Student: The target is a C2 domain-containing protein from Pancrustacea: MDQHHHPGEVQLQVCYDKQAHILYVIVKRARNLRTYQGIPPDPLIKVYLLPGRVMGNQRQTRYFSKTCDPEWNTTMVYENVSPEELSTRYLEVTAWNYDVYNRNHSLGGVLLNLADPSVVDEEAHWYPLQDNPMLQASLNSHDSGIS

The starting minibinder is: PYIDPNVIDVPREMKRQIRRIMRRNAGDEDRAVEKVAELIMRANGVTYLTADERARLKRTIRFLERPIRKE

Backbone model:
Amino acid sequence: MDQHHHPGEVQLQVCYDKQAHILYVIVKRARNLRTYQGIPPDPLIKVYLLPGRVMGNQRQTRYFSKTCDPEWNTTMVYENVSPEELSTRYLEVTAWNYDVYNRNHSLGGVLLNLADPSVVDEEAHWYPLQDNPMLQASLNSHDSGIS
Amino acid sequence: PYIDPNVIDVPREMKRQIRRIMRRNAGDEDRAVEKVAELIMRANGVTYLTADERARLKRTIRFLERPIRKE
């Protein structure tokens, strides 16, 4: 059995320091990540602060070996994010099965609107990972380049 | 040596140690934050950070480890 019917969840805590213009994204843990051919993944989380797929907007956690329920407790720091800028930005949070031999395989992802006060509330929340990368891309179709 | 001030790992066991430091130094936040920074550096095998890196690490600690107000 190599695929679950539910894609798993990631726990994130998003804090904004309005005085310092610093966005903190705490990647705490994930649960129920999918297996591949019965083998638990080597999971890591990649975060992009969008718009702008540039290296300065990308952060990654370490991977852990063979677990569907990793706990990273990694704090990612984005400086120079003004309150006005924050209201127009999104976090793309994607989970990956690290594969040193082959390319990493997607374990799903979620897109969070930073204008949403229920996201940027300094509380830890569980977010379901989307199982279909094409569906995730469709949700971003206003960015053009996807049909 | 490996500490990226943009990507800071604080495992659950270290969280307990950090909370203890903050409690022991409740009334001297600067001292508490300095001790937590030193704990994080030591846990990562790091003996030196630039002034900028150290300031950024301490700012992160100060913001995220703000004490819950109690009398």
């Amino acid at each position: 059995m190599d695929q679950h019917h539910h894609p798993g969840e990631v726990q994130l805590q998003v804090c904004y320091d309005k005085q310092a213009h610093i966005l903190y994204v705490i990647v705490k843990r994930a649960r129920n990540l999918r297996t591949y051919q019965g083998i638990p993944p080597d999971p890591l989380i990649k975060v992009y602060l969008l718009p702008g797929r540039v290296m300065g907007n990308q952060r990654q956690t370490r991977y852990f070996s063979k677990t569907c329920d990793p706990e990273w407790n990694t704090t990612m720091v984005y400086e120079n994010v003004s309150p006005e800028e924050l209201s127009t930005r999104y976090l793309e949070v994607t989970a990956w099965n690290y594969d040193v031999y082959n390319r990493n395989h997607s374990l799903g992802g979620v897109l969070l609107n930073l204008a949403d006060p229920s996201v940027v509330d300094e509380e830890a929340h569980w977010y379901p990972l989307q199982d279909n990368p094409m569906l995730q891309a469709s949700l971003n179709s206003h960015d053009s380049g996807i049909s | 040596p490996y500490i990226d001030p943009n990507v800071i790992d604080v495992p659950r066991e270290m969280k307990r140690q950090i909370r203890r430091i903050m409690r022991r130094n409740a009334g001297d936040e600067d001292r508490a934050v300095e001790k937590v920074a030193e704990l994080i550096m030591r846990a990562n095998g790091v003996t030196y950070l630039t002034a900028d890196e150290r300031a950024r690490l301490k700012r992160t600690i100060r913001f995220l480890e703000r004490p819950i107000r109690k009398e």

All structures and binding outcomes here are computed predictions, not measurements. What happens with Val7→Lys/Leu64→Phe in the binder?

Tutor: The variant ranks far lower than the starting design. In the binder's strand, Val7 rests against target Arg59, whereas Lys7 touches target Thr74 and hydrogen-bonds to the backbone of Gln60. In the third helix, Phe64 keeps leucine's contacts with target Tyr24, Ile26 and Thr75 and adds Cys15. These contacts do not explain the drop.

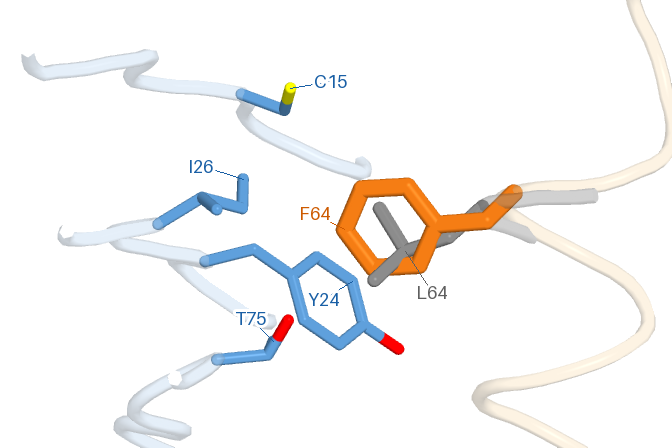
Leu64→Phe near target Cys15, Tyr24, Ile26 and Thr75, with the old side chain gray, the new one orange and target residues blue. Throughout, dashed lines are the polar contacts of just the one model drawn; the discussion ignores those that don't recur across predictions.

Student: What about Arg56→Glu, in the third helix?

Tutor: It is strongly disfavored by the calculation. Arg56 forms a salt bridge with target Glu79, and the variant has no reliable placement. Putting a negative charge beside that glutamate plausibly turns attraction into repulsion.

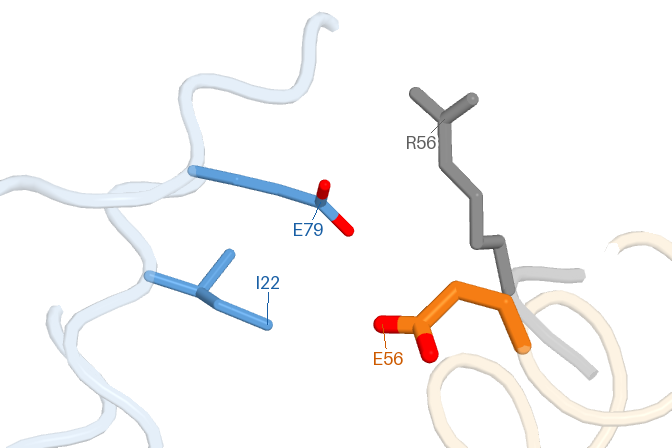
Arg56→Glu laid onto the parent's pose, near target Ile22 and Glu79.

Student: And Arg56→Gln/Leu64→Phe?

Tutor: This ranks about level with the parent sequence, which stays unchanged. Neutral Gln56 touches target Glu79 without the salt bridge, and Phe64 again reaches target Cys15. In this pairing the bridge is dispensable and phenylalanine is tolerated, which casts suspicion on the earlier Lys7 without isolating it.

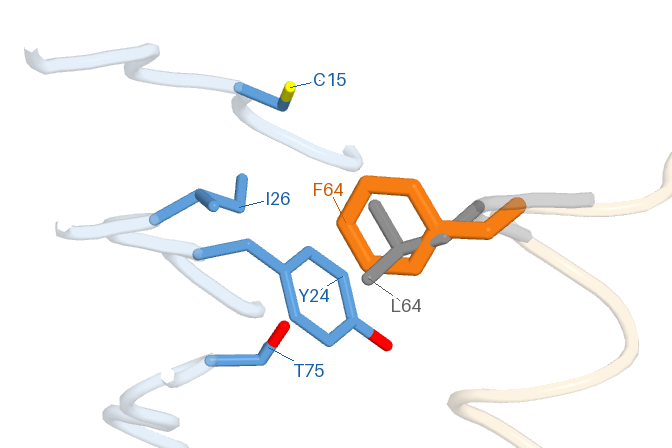
Leu64→Phe beside target Cys15, Tyr24, Ile26 and Thr75.

Student: What does Pro1→Gly do at the binder's tip?

Tutor: The ranking hardly moves, so it is not kept. Neither residue has a stable target contact. Elsewhere, binder Phe63 loses touch with target Asp17, and binder Leu64 with target Tyr24, at no evident cost.

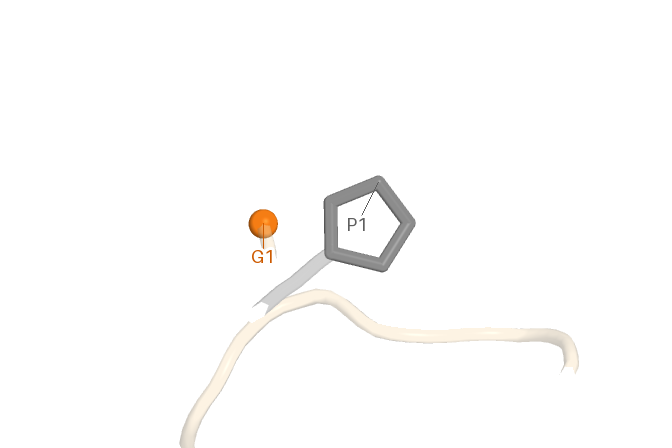
Pro1→Gly, with no target residue close enough to draw.

Student: How does Asp9→Asn/Arg56→Trp fare?

Tutor: It is a much poorer predicted binder. In the strand, Asn9 retains the hydrogen bond to target Thr74 but gives up the salt bridge to Arg62. Trp56 leans on target Val77 and replaces the Glu79 salt bridge with a hydrogen bond. Lost charge pairing or tryptophan's bulk could be responsible.

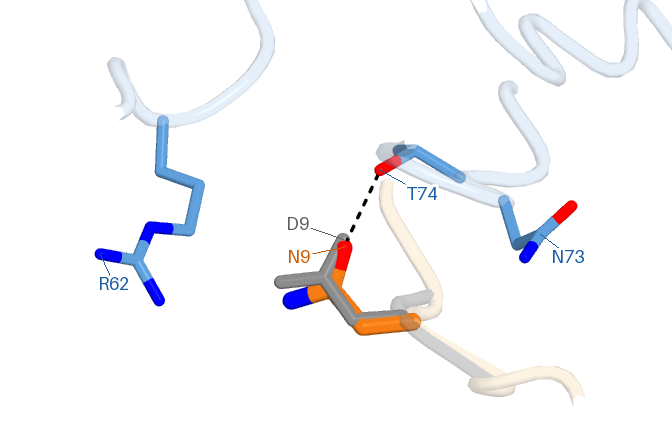
Asp9→Asn near target Arg62, Asn73 and Thr74.

Student: What about Val10→Thr, in the loop after the strand?

Tutor: It performs about the same in silico and is not adopted. Val10's backbone hydrogen bond to target Asn73 disappears and the binder shifts. Binder Val7 now meets target Met76, and binder Ile8 lies against target Thr75 and Val77. That packing may offset the lost links from binder Asp9 to target Thr74 and from binder Arg12 to target Glu71.

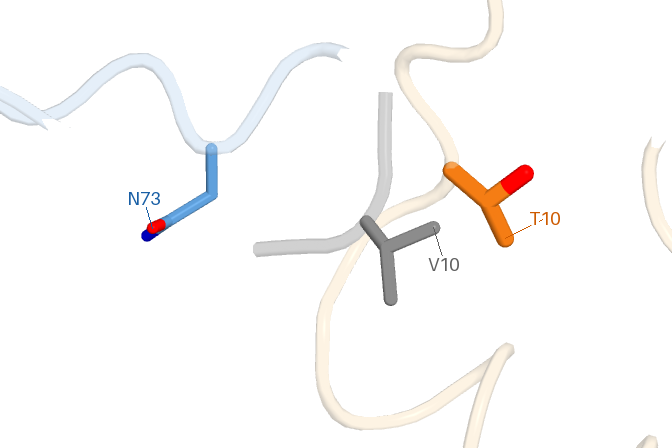
Val10→Thr beside target Asn73.

Student: And Pro11→Leu, next door?

Tutor: That variant ranks far lower. Pro11 only grazes target Asn73, yet with leucine the binder cannot be placed confidently. Proline's rigid ring may help shape the connection between the strand and the first helix.

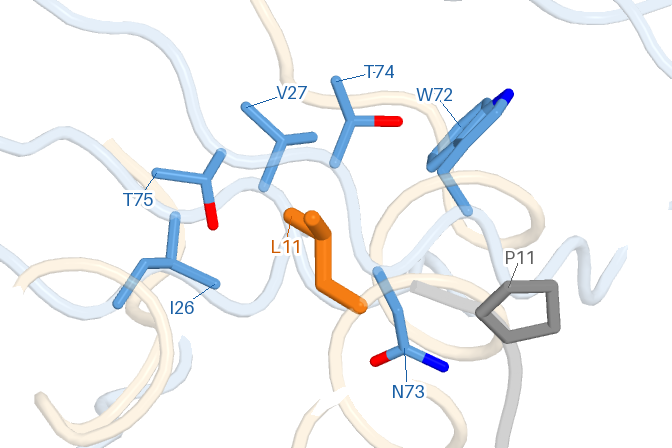
Pro11→Leu laid onto the parent's pose, near target Trp72, Asn73 and Thr74.

Student: What comes of Leu64→Pro?

Tutor: It underperforms badly in silico. Leu64 sits against target Tyr24, Ile26 and Thr75, while the variant yields no dependable pose. Proline lacks the backbone hydrogen that helical bonding needs, so it probably distorts the third helix.

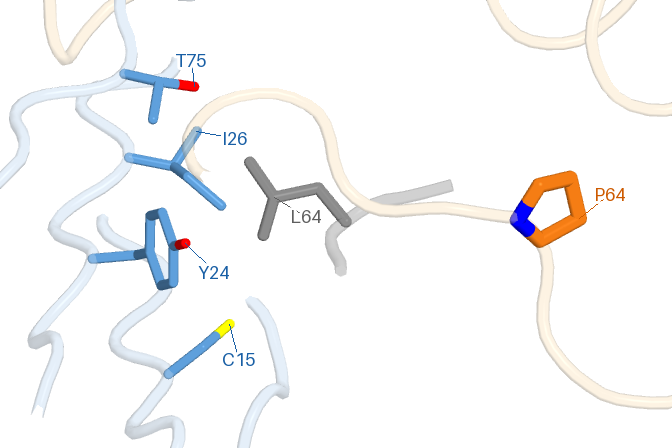
Leu64→Pro laid onto the parent's pose, near target Cys15, Tyr24, Ile26 and Thr75.

Student: How about Asn6→Leu/Asp9→Glu?

Tutor: It roughly ties with the parent sequence, which is retained. Just before the strand, Leu6 preserves the contact with target Arg59 and the backbone hydrogen bond to Val77, adding packing against Val77 and Glu79. The longer Glu9 touches target Arg62 and Thr74 but loses aspartate's salt bridge and hydrogen bond. Gains and losses may cancel.

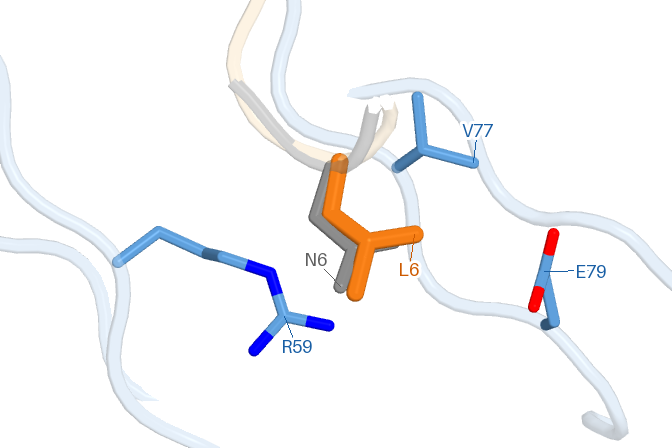
Asn6→Leu near target Arg59, Val77 and Glu79.

Student: What happens with Phe63→Tyr/Leu64→Ser in the third helix?

Tutor: The calculation strongly disfavors the pair. Tyr63 keeps the ring's contacts with target Cys15, Asp17 and Tyr24 and adds a hydrogen bond to Asp17. Small, polar Ser64 retains target Thr75 but loses Tyr24 and Ile26. Reduced hydrophobic packing is a plausible cause, though neither substitution is isolated.

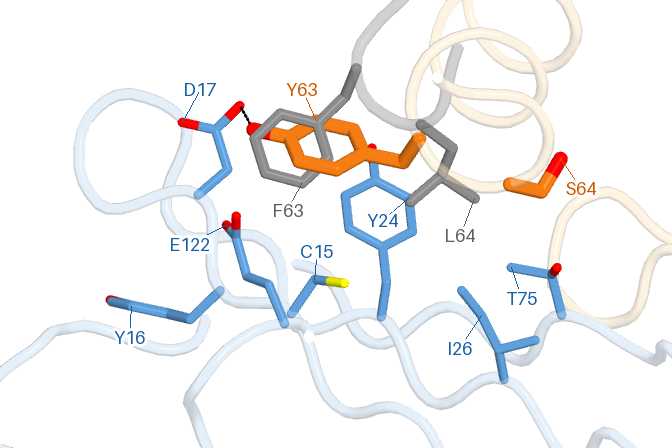
Phe63→Tyr/Leu64→Ser near target Cys15, Asp17, Tyr24, Ile26 and Thr75.

Student: And Ile8→Arg/Val10→Ala?

Tutor: This is a far poorer predicted binder. The parent's Ile8 and Val10 pair through backbone hydrogen bonds with target Thr75 and Asn73, and the variant finds no convincing pose. The new residues could make those bonds too, so the original hydrophobic side chains may help hold this segment in shape.

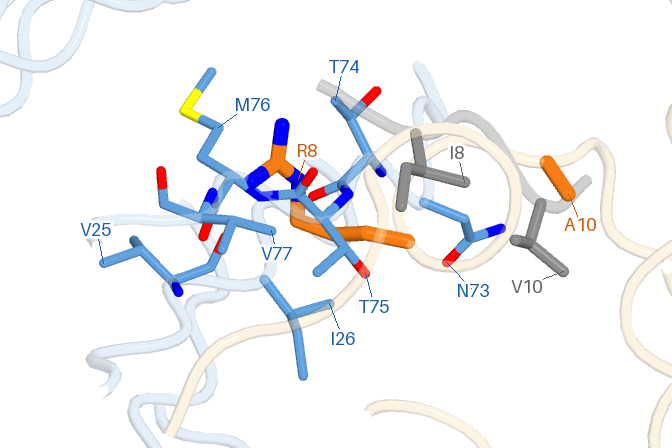
Ile8→Arg/Val10→Ala laid onto the parent's pose, along target Asn73 to Val77.

Student: What does Phe63→Arg do alone?

Tutor: It ranks far below the parent sequence. Phenylalanine lies against target Cys15, Asp17 and Tyr24, but with arginine the binder's position is uncertain. Despite the nearby aspartate, this patch seems to suit an aromatic ring better than a flexible, charged chain.

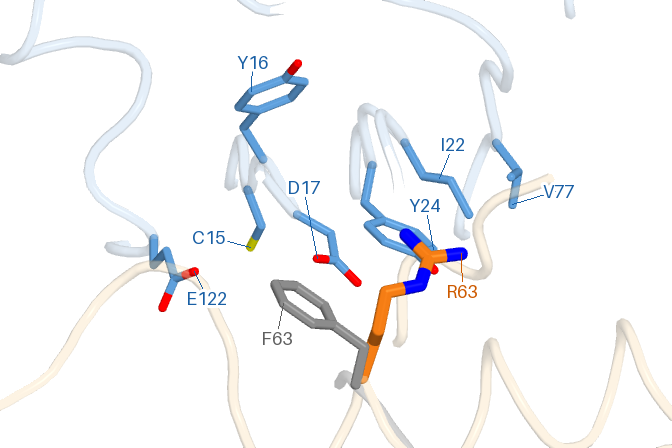
Phe63→Arg laid onto the parent's pose, near target Cys15, Asp17 and Tyr24.

Student: What about the loop substitutions Pro5→Leu/Ala26→Pro?

Tutor: The calculation shows no real preference, so the parent sequence stands. Binder position 5 only brushes target Val77 with either side chain, and binder position 26 makes no lasting contact, which fits the lack of effect.

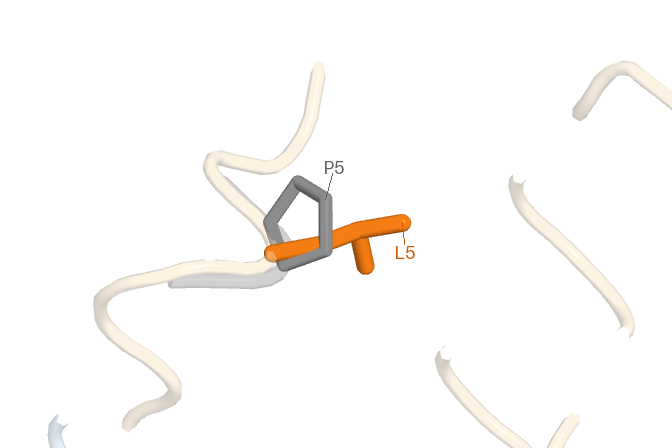
Pro5→Leu, with no target residue close enough to draw.

Student: And Pro5→Leu/Thr60→Ser?

Tutor: This variant ranks higher and becomes the parent sequence. Leu5 still only brushes target Val77. In the third helix, Ser60 keeps threonine's packing against target Tyr24 and adds a hydrogen bond to it, perhaps because its hydroxyl turns more freely without the neighboring methyl. That could explain the gain, but Ser60 is not tested alone, and both substitutions carry forward.

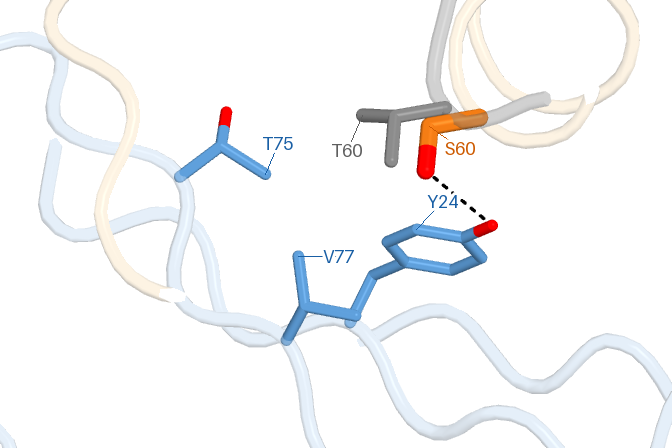
Thr60→Ser near target Tyr24, Thr75 and Val77.

Student: How does Pro67→Val compare with that parent sequence?

Tutor: It outperforms it in silico and is carried forward too. Late in the third helix, Pro67 has no persistent contact, whereas Val67 settles against hydrophobic target Ile26. Binder Phe63 gains target Ile26 and Thr75, and binder Lys70 forms a salt bridge with target Glu122. Removing proline may let the helix seat better. Binder Ser60 loses its contacts with target Tyr24, so that hydrogen bond appears inessential.

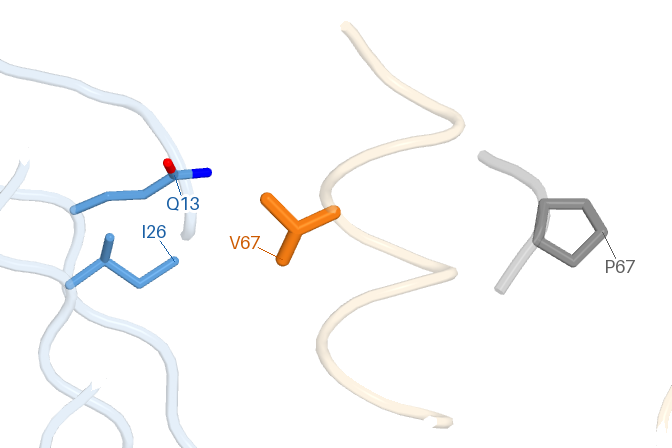
Pro67→Val near target Gln13 and Ile26, with the old binder laid onto the new pose.

Student: What about its neighbor, Arg66→Lys?

Tutor: It ranks about the same and is not kept. Arg66's salt bridge to target Glu122 is lost, and Lys66 finds no steady partner. Binder Lys70, which pairs with the same glutamate in the parent, may make that bridge expendable.

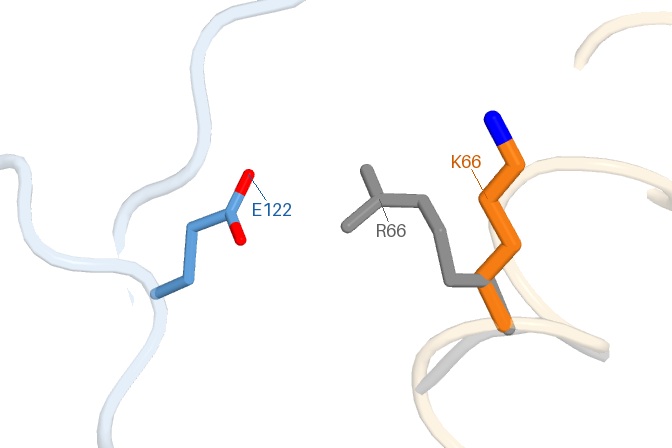
Arg66→Lys near target Glu122.

Student: How does Ile8→Gln/Arg59→Met fare?

Tutor: It is heavily disfavored by the calculation. In the parent, binder Arg59 extends from the third helix to lie against target Ile22 and form a salt bridge with Glu79, while binder Ile8 pairs with the backbone of target Thr75. The variant has no trustworthy pose. Methionine removes a charge and glutamine makes the strand more polar, and either could matter.

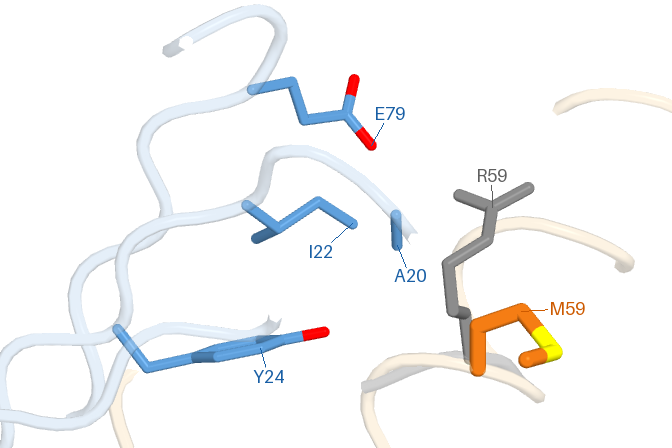
Arg59→Met laid onto the parent's pose, near target Ala20, Ile22, Tyr24 and Glu79.

Student: And Asp9→Asn by itself?

Tutor: Predicted binding is essentially unchanged, and the parent sequence stays. Both residues hydrogen-bond to target Thr74, which needs no charge. This hints that Trp56 drove the earlier drop with Asp9→Asn/Arg56→Trp, but Asp9 then had a salt bridge to target Arg62 that this parent lacks, so the comparison is imperfect.

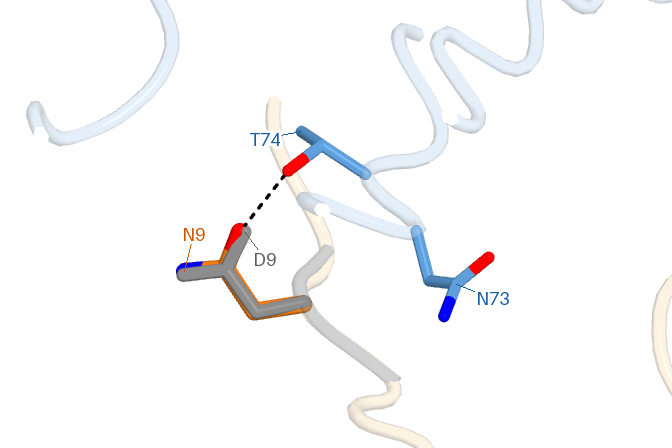
Asp9→Asn near target Asn73 and Thr74.

Student: Which design is best overall?

Tutor: The one carrying Pro5→Leu/Thr60→Ser/Pro67→Val, which ranks far higher than the start and has a confidently predicted interface: PYIDLNVIDVPREMKRQIRRIMRRNAGDEDRAVEKVAELIMRANGVTYLTADERARLKRSIRFLERVIRKE

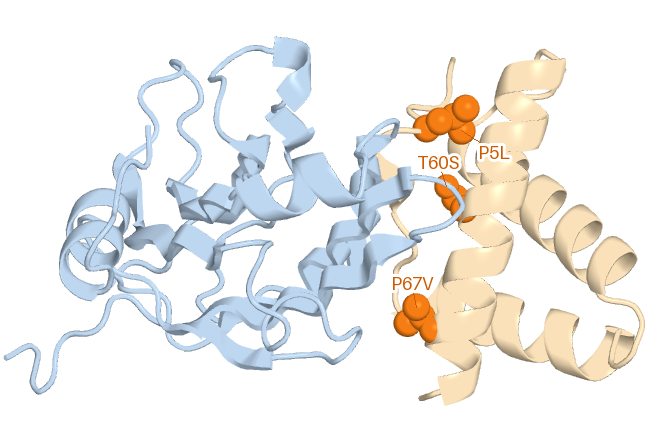
The final complex, with the target pale blue, the binder pale orange and the side chains that differ from the start as orange spheres.

Student: So what does this target want from a binder?

Tutor: The predictions favor an extended segment in which binder positions 6, 8 and 10 pair with the backbone of target Val77, Thr75 and Asn73. They support keeping binder Pro11 and, less certainly, hydrophobic Val7 and Ile8, while position 9 accepts aspartate or asparagine.

Along the third helix, they favor aromatic Phe63 against target Cys15, Tyr24, Ile26 and Thr75, with hydrophobic Val67 also covering Ile26. Leucine remains a sensible choice at binder position 64, although it is not a steady contact in the final model.

Around this core, binder Arg56 and Arg59 meet target Glu79, binder Arg66 and Lys70 meet target Glu122, binder Arg12 meets target Glu71, and the binder's own Glu71 meets target Lys28. Some of these salt bridges appear dispensable. The predictions argue most clearly against a negative charge at binder position 56, arginine at 63, proline at 64 and leucine at 11.